Researcher: The target is a DUF4286 domain-containing protein from Xanthomonadaceae: MSVVYEVNLAVDREIAVEYRDWLIAHVQEMLTLPGFTGARLMETVPDQADAAETVFCTQYELVDQAALDEYLRVHSARMRADGLSRFGDRFRSSRRVLRDLDRY

The starting minibinder is: MKLFEPIAVELEGYLFEYVPAYKKDGKYYAMLYVYDLEKGFSEEKQYRVELDEDGKEYKIEDEEAKELFEKLVEKVR

Co-folded model of the target and the binder:
């Protein structure tokens, strides 16, 4: 059963353009990893026009839970290191794992 | 000096991901991500680890995270 690995990235507005450019490339790199079958890069619609943060949302589709488990055990630390070293504390991340129940 | 490299290890029912990351205001920071394997990989806890300038001493505010991180440090020495 496929899973979606969703990452939400709250990014200081001042660096949002640079972060987005980096994130596009980062998503492409993630798609080279075992079991990754697709991705969507989205921006959360802000509650206010002048919000201090821009929130990006990446949803990666993986072939199954075992592929996500492997990513977390084998690749995740390295993949996170790039963003953290480049942007420091100017972004915050959170994540969740989703399963498809149905598609309409 | 393994604390300057990314580390992933399973220990006592947890998966630990330690990511040395950035310098700010003369201090070094890393992130520690922890997964409770009984709950699967859907729940993740995040803690900031502060390192001294030599990377030999560390500080974590959360007492439970500190205990778990001590076990990680002991395993990777």
């Amino acid at each position: 059963m496929s899973v979606v690995y969703e990452v939400n990235l709250a990014v200081d507005r001042e660096i949002a353009v640079e972060y987005r450019d980096w994130l596009i490339a980062h998503v492409q790199e993630m798609l080279t990893l075992p079991g990754f079958t697709g991705a969507r890069l989205m921006e959360t619609v802000p509650d206010q026009a002048d919000a201090a943060e821009t929130v990006f949302c990446t949803q990666y589709e993986l072939v199954d839970q075992a592929a996500l488990d492997e990513y977390l055990r084998v690749h995740s630390a390295r993949m996170r290191a790039d963003g953290l070293s480049r942007f420091g504390d100017r972004f915050r991340s959170s994540r969740r794992v989703l399963r498809d129940l149905d598609r309409y | 000096m393994k604390l300057f490299e990314p580390i992933a290890v399973e220990l006592e029912g947890y998966l630990f991901e330690y990511v040395p990351a950035y310098k700010k205001d003369g201090k070094y920071y890393a992130m520690l991500y922890v997964y409770d394997l009984e709950k699967g990989f859907s729940e993740e806890k995040q803690y900031r680890v502060e390192l001294d300038e030599d990377g030999k001493e560390y500080k974590i505010e959360d007492e439970e995270a500190k205990e778990l991180f001590e076990k990680l440090v002991e395993k990777v020495r």

Where do they meet?

Modeller: The binder's sheet covers a helical stretch of the target bearing Leu72, Arg73, Ala77, Arg80, Ala81 and Leu84, and reaches loop residue Asp89 and strand residues Ser93 and Arg95. Every residue we mention from 65 upward is the target's, and the rest are the binder's. All structures and binding effects here are computed, not measured.

Researcher: What about isoleucine 7 to leucine with glutamate 17 to glutamine?

Modeller: Ile7 on strand 1 grazes Ala77, and Glu17 on strand 2 hydrogen-bonds to Ser76. The mutant comes out ahead in the prediction and becomes the current lead. Gln17 keeps that bond and adds others to Arg80 and the Leu72 backbone, a plausible reason, though neither mutation is isolated.

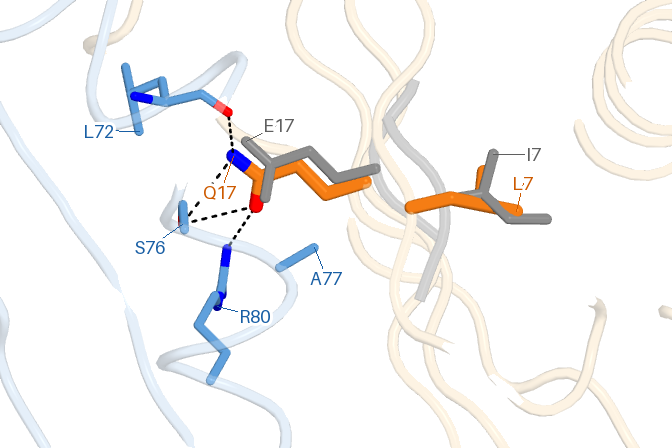
Glutamate 17 to glutamine and isoleucine 7 to leucine near Leu72, Ser76, Ala77 and Arg80, with old side chains gray, new ones orange and target residues blue. Only one of the repeated predictions is pictured each time, with dashes for its possible hydrogen bonds; the description keeps to bonds found in a majority of the models.

Researcher: Tyrosine 22 to lysine with tyrosine 33 to glutamine?

Modeller: Tyr22 rests against Leu84, Gly88 and Asp89, and Tyr33, on strand 3, against Arg80. The pair is predicted to be harmful. Gln33 still meets Arg80, but Lys22 disengages and Lys24 loses its salt bridge to Asp89, probably loosening that edge.

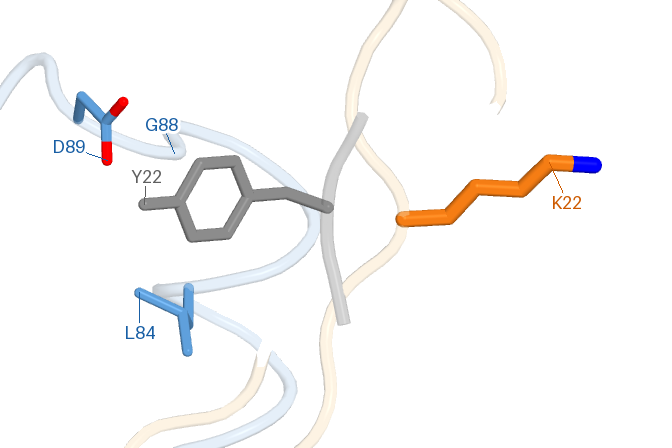
Tyrosine 22 to lysine near Leu84, Gly88 and Asp89.

Researcher: Serine 42 to isoleucine with glutamate 44 to tryptophan?

Modeller: In this binder loop, Ser42 brushes Arg95 and Val97, while Glu44 salt-bridges Arg80. The prediction puts the mutant behind. Ile42 meets Gln65 and Trp44 covers Leu72, Arg80 and Arg95, but packing apparently cannot replace the charge pair.

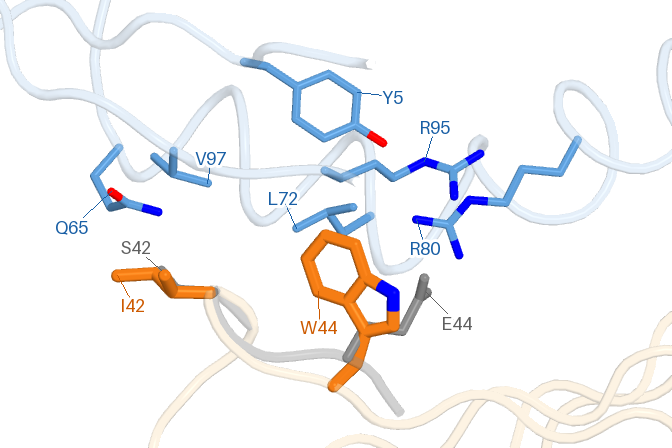
Serine 42 to isoleucine and glutamate 44 to tryptophan near Gln65, Leu72, Arg80 and Arg95, with the old binder overlaid on the new pose.

Researcher: Proline 20 to lysine with tyrosine 33 to leucine?

Modeller: Pro20 skims Ala81, and Tyr33 lies against Arg80. This is predicted to be very harmful. Lys20 finds no partner. Leu33 still touches Arg80, but Gln17 and Val19 lose it, so the tyrosine may help position that arginine.

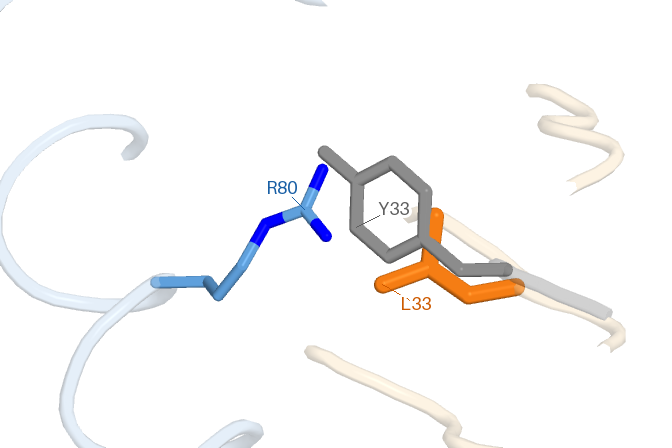
Tyrosine 33 to leucine beside Arg80.

Researcher: Alanine 21 to threonine with glutamine 46 to leucine?

Modeller: Ala21 lightly touches Leu84 and Ser85, and Gln46, on strand 4, hydrogen-bonds to the Ser93 backbone. The mutant falls far behind in the prediction. Leucine cannot make that bond, and Thr21 meets Leu84 while Tyr22 and Met31 lose it. Either could matter.

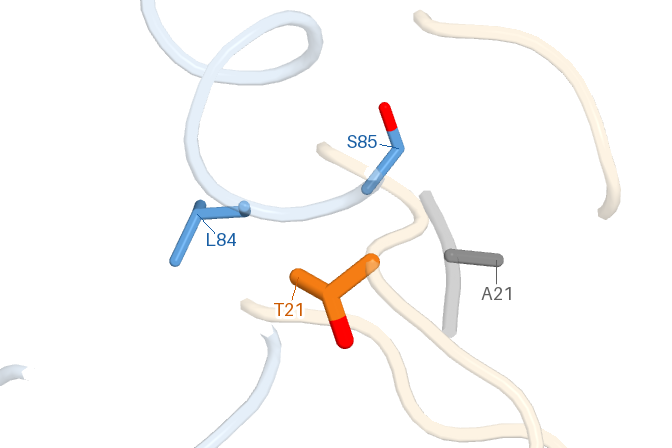
Alanine 21 to threonine beside Leu84 and Ser85.

Researcher: Leucine 7 to tyrosine with glutamate 44 to asparagine?

Modeller: Leu7 grazes Ala77, and Glu44 pairs with Arg80. The predicted harm is large. Tyr7 remains peripheral, while the shorter, neutral Asn44 holds nothing, which suggests the missing salt bridge matters.

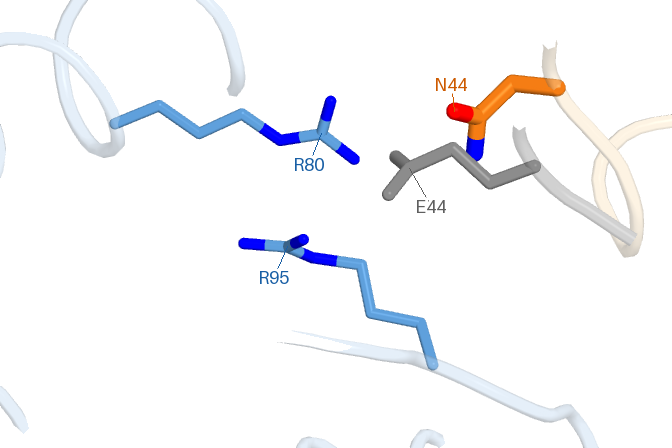
Glutamate 44 to asparagine near Arg80 and Arg95.

Researcher: Proline 6 to phenylalanine with valine 19 to isoleucine?

Modeller: Loop residue Pro6 contacts Ala77, Arg78 and Ala81, and Val19 sits over Ala77, Arg80, Ala81 and Leu84. This comes out behind in the prediction. Phe6 retains only Ala81. Ile19 keeps its partners, but Leu15 and Tyr22 lose packing, perhaps because added bulk shifts the sheet.

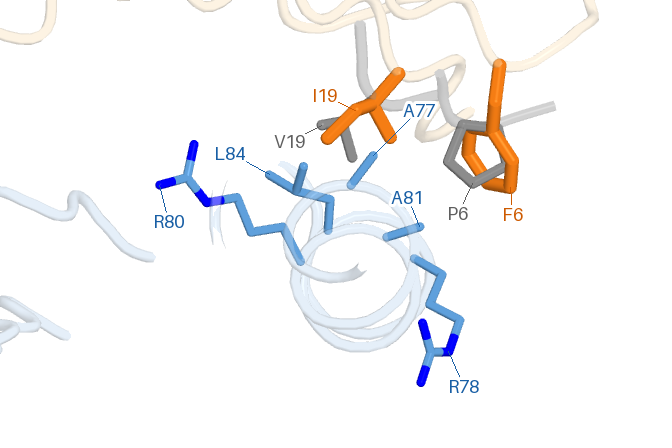
Proline 6 to phenylalanine and valine 19 to isoleucine near Ala77, Ala81 and Leu84.

Researcher: Tyrosine 33 to glutamine with glutamate 44 to glutamine?

Modeller: Both original residues hold Arg80. The mutant lands far behind in the prediction, with no reliable binding arrangement. Removing ring and charge together probably leaves that arginine poorly supported.

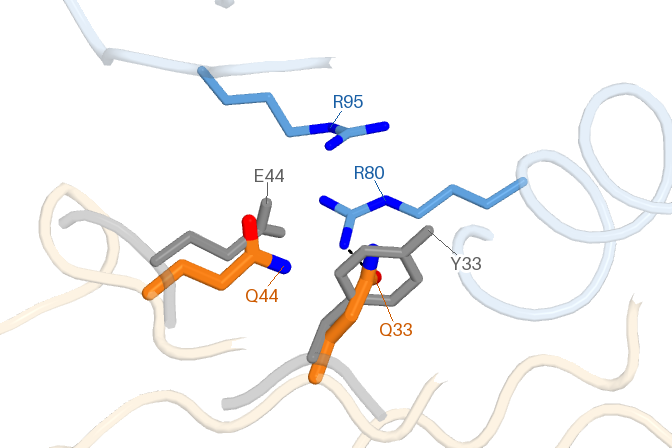
Tyrosine 33 to glutamine and glutamate 44 to glutamine near Arg80 and Arg95.

Researcher: Tyrosine 22 to histidine with glutamine 46 to tyrosine?

Modeller: Tyr22 covers Leu84, Gly88 and Asp89, and Gln46 bonds to Ser93. The predicted effect is harmful. His22 switches to Ser85, bonding to its backbone, and Tyr46 has no stable partner, apparently a poor exchange.

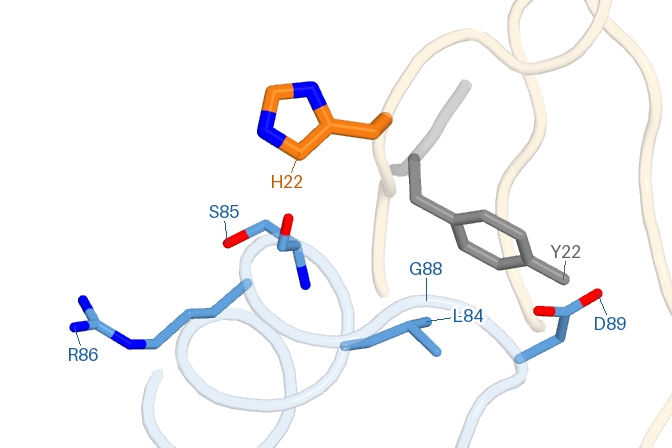
Tyrosine 22 to histidine near Leu84, Ser85, Gly88 and Asp89.

Researcher: Alanine 8 to methionine with alanine 21 to phenylalanine?

Modeller: Ala8 just reaches Arg73, as Ala21 does Leu84 and Ser85. The mutant finishes behind in the prediction. Met8 contacts Arg73, and Phe21 contacts Leu84 and Gly88, while Pro6 loses its packing. Crowding is possible, but the contacts leave the cause unclear.

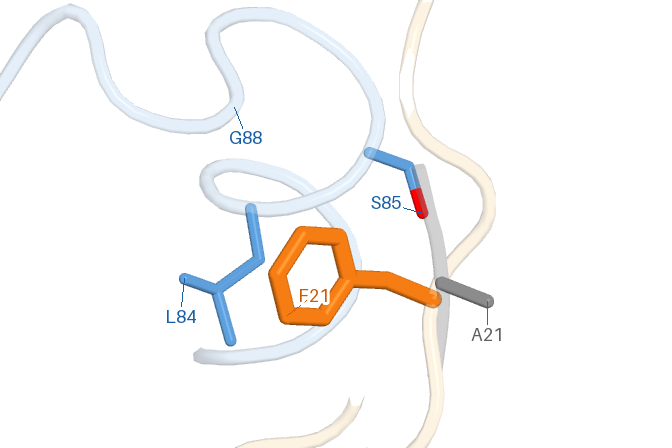
Alanine 21 to phenylalanine near Leu84, Ser85 and Gly88.

Researcher: Leucine 15 to valine with glutamine 46 to arginine?

Modeller: Leu15, on strand 2, leans on Leu72 and Arg73, and Gln46 bonds to Ser93. These mutations are predicted to be harmful. Val15 scarcely reaches Arg73, and Arg46 bonds to Ser93 but sits near Arg80. Lost packing and charge repulsion may both contribute.

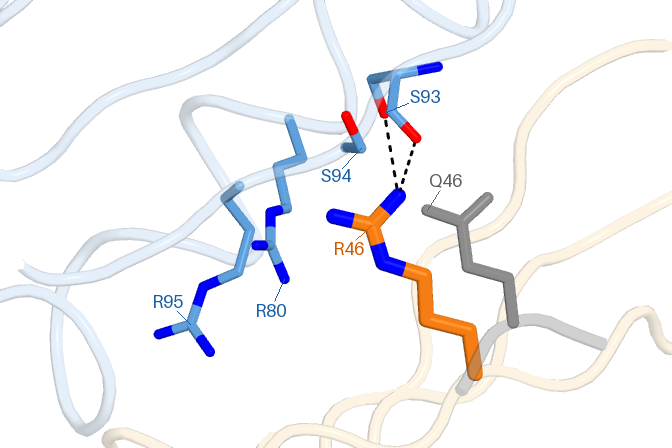
Glutamine 46 to arginine near Arg80, Ser93 and Arg95.

Researcher: Proline 20 to glutamate with serine 42 to aspartate?

Modeller: Pro20 skims Ala81, and Ser42 brushes Arg95 and Val97. The pair is predicted to be harmless but no improvement, so the current lead stays. Glu20 is unengaged, while Asp42 gains a salt bridge to Arg99 and a backbone hydrogen bond with Arg95. Tyr22 losing Leu84 may offset those gains.

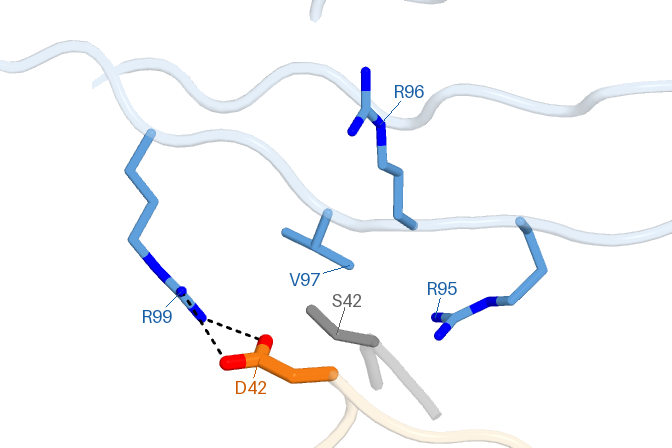
Serine 42 to aspartate near Arg95, Val97 and Arg99.

Researcher: Phenylalanine 41 to tryptophan with serine 42 to phenylalanine?

Modeller: Phe41 nestles against Asp69 and Leu72, with Ser42 near Arg95 and Val97. In the prediction, this comes out behind. Trp41 adds Arg73 packing and a hydrogen bond to Asp69, so its contacts don't explain the loss. Phe42, hydrophobic and without a target partner, might.

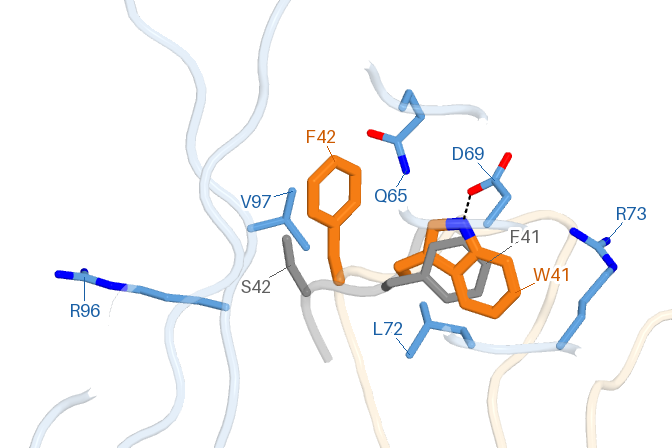
Phenylalanine 41 to tryptophan and serine 42 to phenylalanine near Asp69, Leu72, Arg73 and Val97.

Researcher: Proline 6 to tryptophan with tyrosine 33 to glutamate?

Modeller: Pro6 touches Ala77, Arg78 and Ala81, and Tyr33 supports Arg80. The change is predicted to be very harmful, and the binder's placement becomes too uncertain to read contacts. An acid may be no substitute for the ring, or tryptophan may not fit.

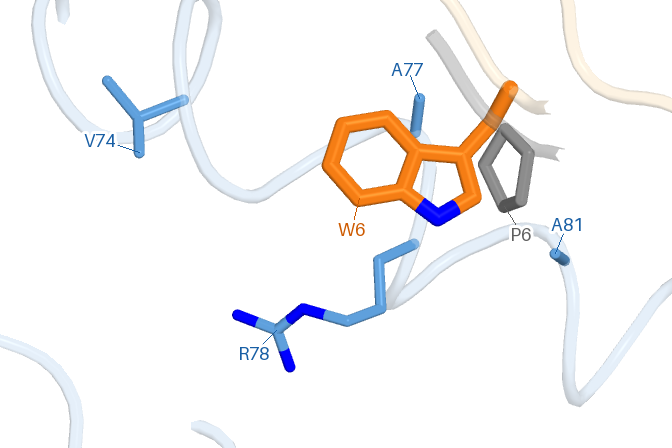
Proline 6 to tryptophan near Ala77, Arg78 and Ala81.

Researcher: Proline 20 to tryptophan with tyrosine 33 to tryptophan?

Modeller: Pro20 borders Ala81, and Tyr33 contacts Arg80. The prediction leaves this mutant far behind. Trp20 holds nothing, and Trp33 reaches Arg80 and Leu84 while Tyr22 loses Leu84. The larger ring may intrude on its neighbours.

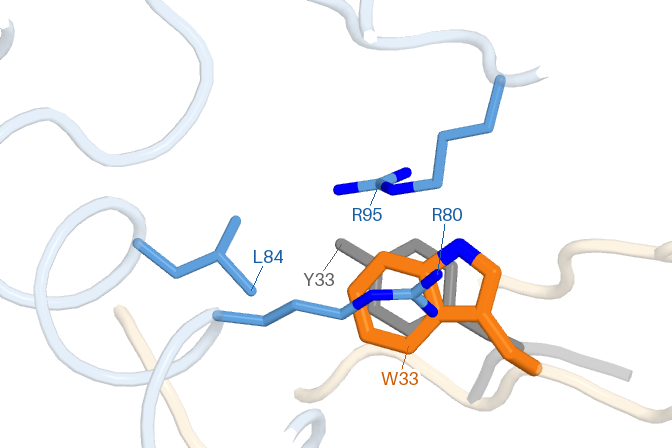
Tyrosine 33 to tryptophan near Arg80, Leu84 and Arg95.

Researcher: Leucine 15 to histidine with phenylalanine 41 to tyrosine?

Modeller: Leu15 meets Leu72 and Arg73, and Phe41 meets Asp69 and Leu72. Together the mutations are predicted to be harmful. Tyr41 keeps both partners, but His15 loses Leu72, suggesting this patch prefers nonpolar cover.

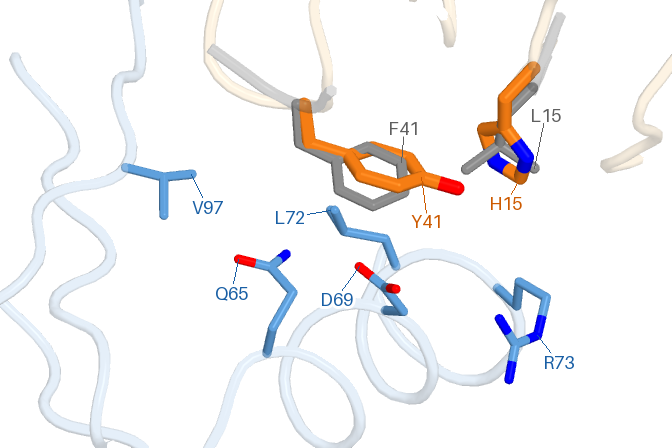
Leucine 15 to histidine and phenylalanine 41 to tyrosine near Asp69, Leu72 and Arg73.

Researcher: Tyrosine 33 to leucine with glutamate 44 to glutamine?

Modeller: Tyr33 and Glu44 share Arg80. This mutant comes out far behind in the prediction. Leu33 keeps contact, but Gln44 only grazes Arg80 and Arg95, and the bonds from Gln17 to Arg80 and Gln46 to Ser93 disappear. The surrounding polar network seems to unravel.

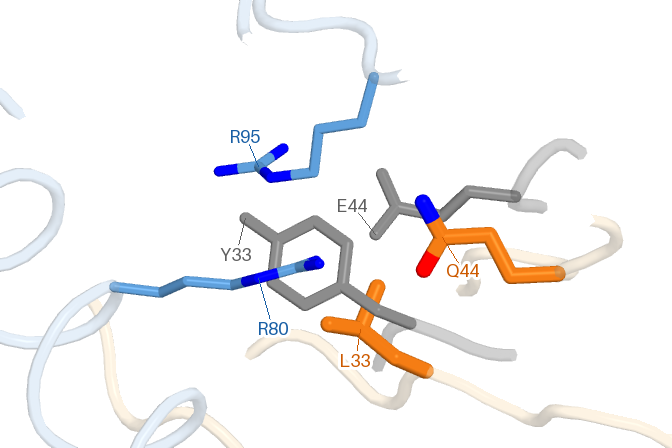
Tyrosine 33 to leucine and glutamate 44 to glutamine near Arg80 and Arg95.

Researcher: Alanine 8 to glutamate with isoleucine 60 to valine?

Modeller: Ala8, on strand 1, brushes Arg73, and loop residue Ile60 has no lasting target contact. The pair is predicted to be helpful and becomes the current lead. Neither new residue adds contacts. Elsewhere, Gln17 bonds to the Arg73 backbone, Phe41 meets Arg73 and Gln46 bonds to Arg95, although Pro6 loses its packing. Attraction between Glu8 and Arg73 may help, but its share cannot be separated from Val60's.

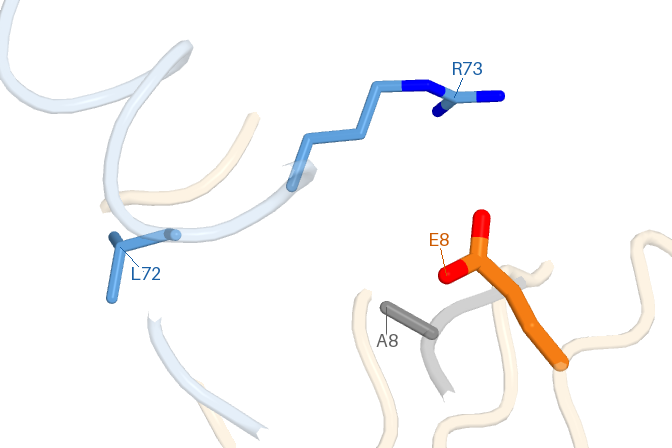
Alanine 8 to glutamate near Leu72 and Arg73.

Researcher: Serine 42 to isoleucine with aspartate 54 to glutamate?

Modeller: Ser42 now hydrogen-bonds to Gln65, while loop residue Asp54 has no target partner. The mutant is behind in the prediction. Glu54 stays unengaged and Ile42 only skims Gln65 and Arg99, so losing the hydroxyl is the likely cost.

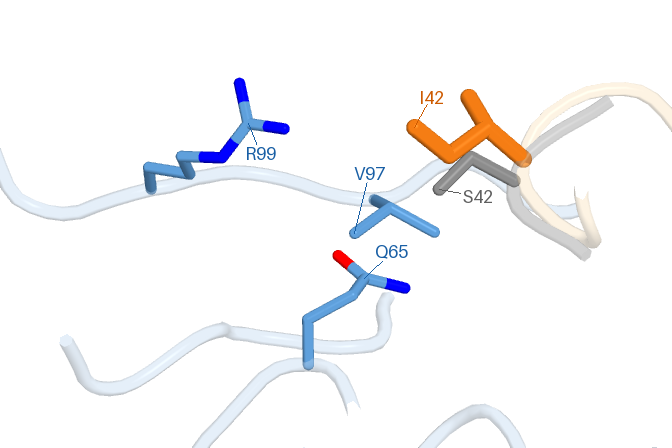
Serine 42 to isoleucine near Gln65, Val97 and Arg99.

Researcher: Which design is best overall?

Modeller: The predictions favor the one carrying isoleucine 7 to leucine, alanine 8 to glutamate, glutamate 17 to glutamine and isoleucine 60 to valine: MKLFEPLEVELEGYLFQYVPAYKKDGKYYAMLYVYDLEKGFSEEKQYRVELDEDGKEYKVEDEEAKELFEKLVEKVR

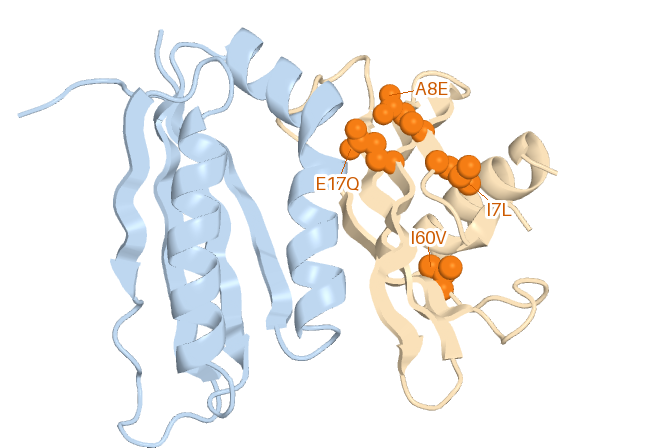
The final complex, with the target pale blue, the binder pale orange and side chains that differ from the start as orange spheres.

Researcher: What does this target want from a binder?

Modeller: The predictions favor complementary charges: Glu44 for Arg80 and Arg95, Glu10 and perhaps Glu8 for Arg73, and Lys24 for Asp89. They favor rings at Tyr33 against Arg80, Tyr22 against Gly88 and Asp89, and Phe41 against Leu72. Gln17 and Gln46 supply amides for the target's backbone, and position 42 suits something small and polar. Val19, Ala21 and Met31 give modest nonpolar cover over Ala77, Ala81 and Leu84.

Because the mutations come in pairs, individual preferences remain inferences. Still, the predictions argue against replacing Tyr33 or Leu15, neutralizing Glu44, placing positive charge beside Arg80, or adding bulk merely to gain contacts.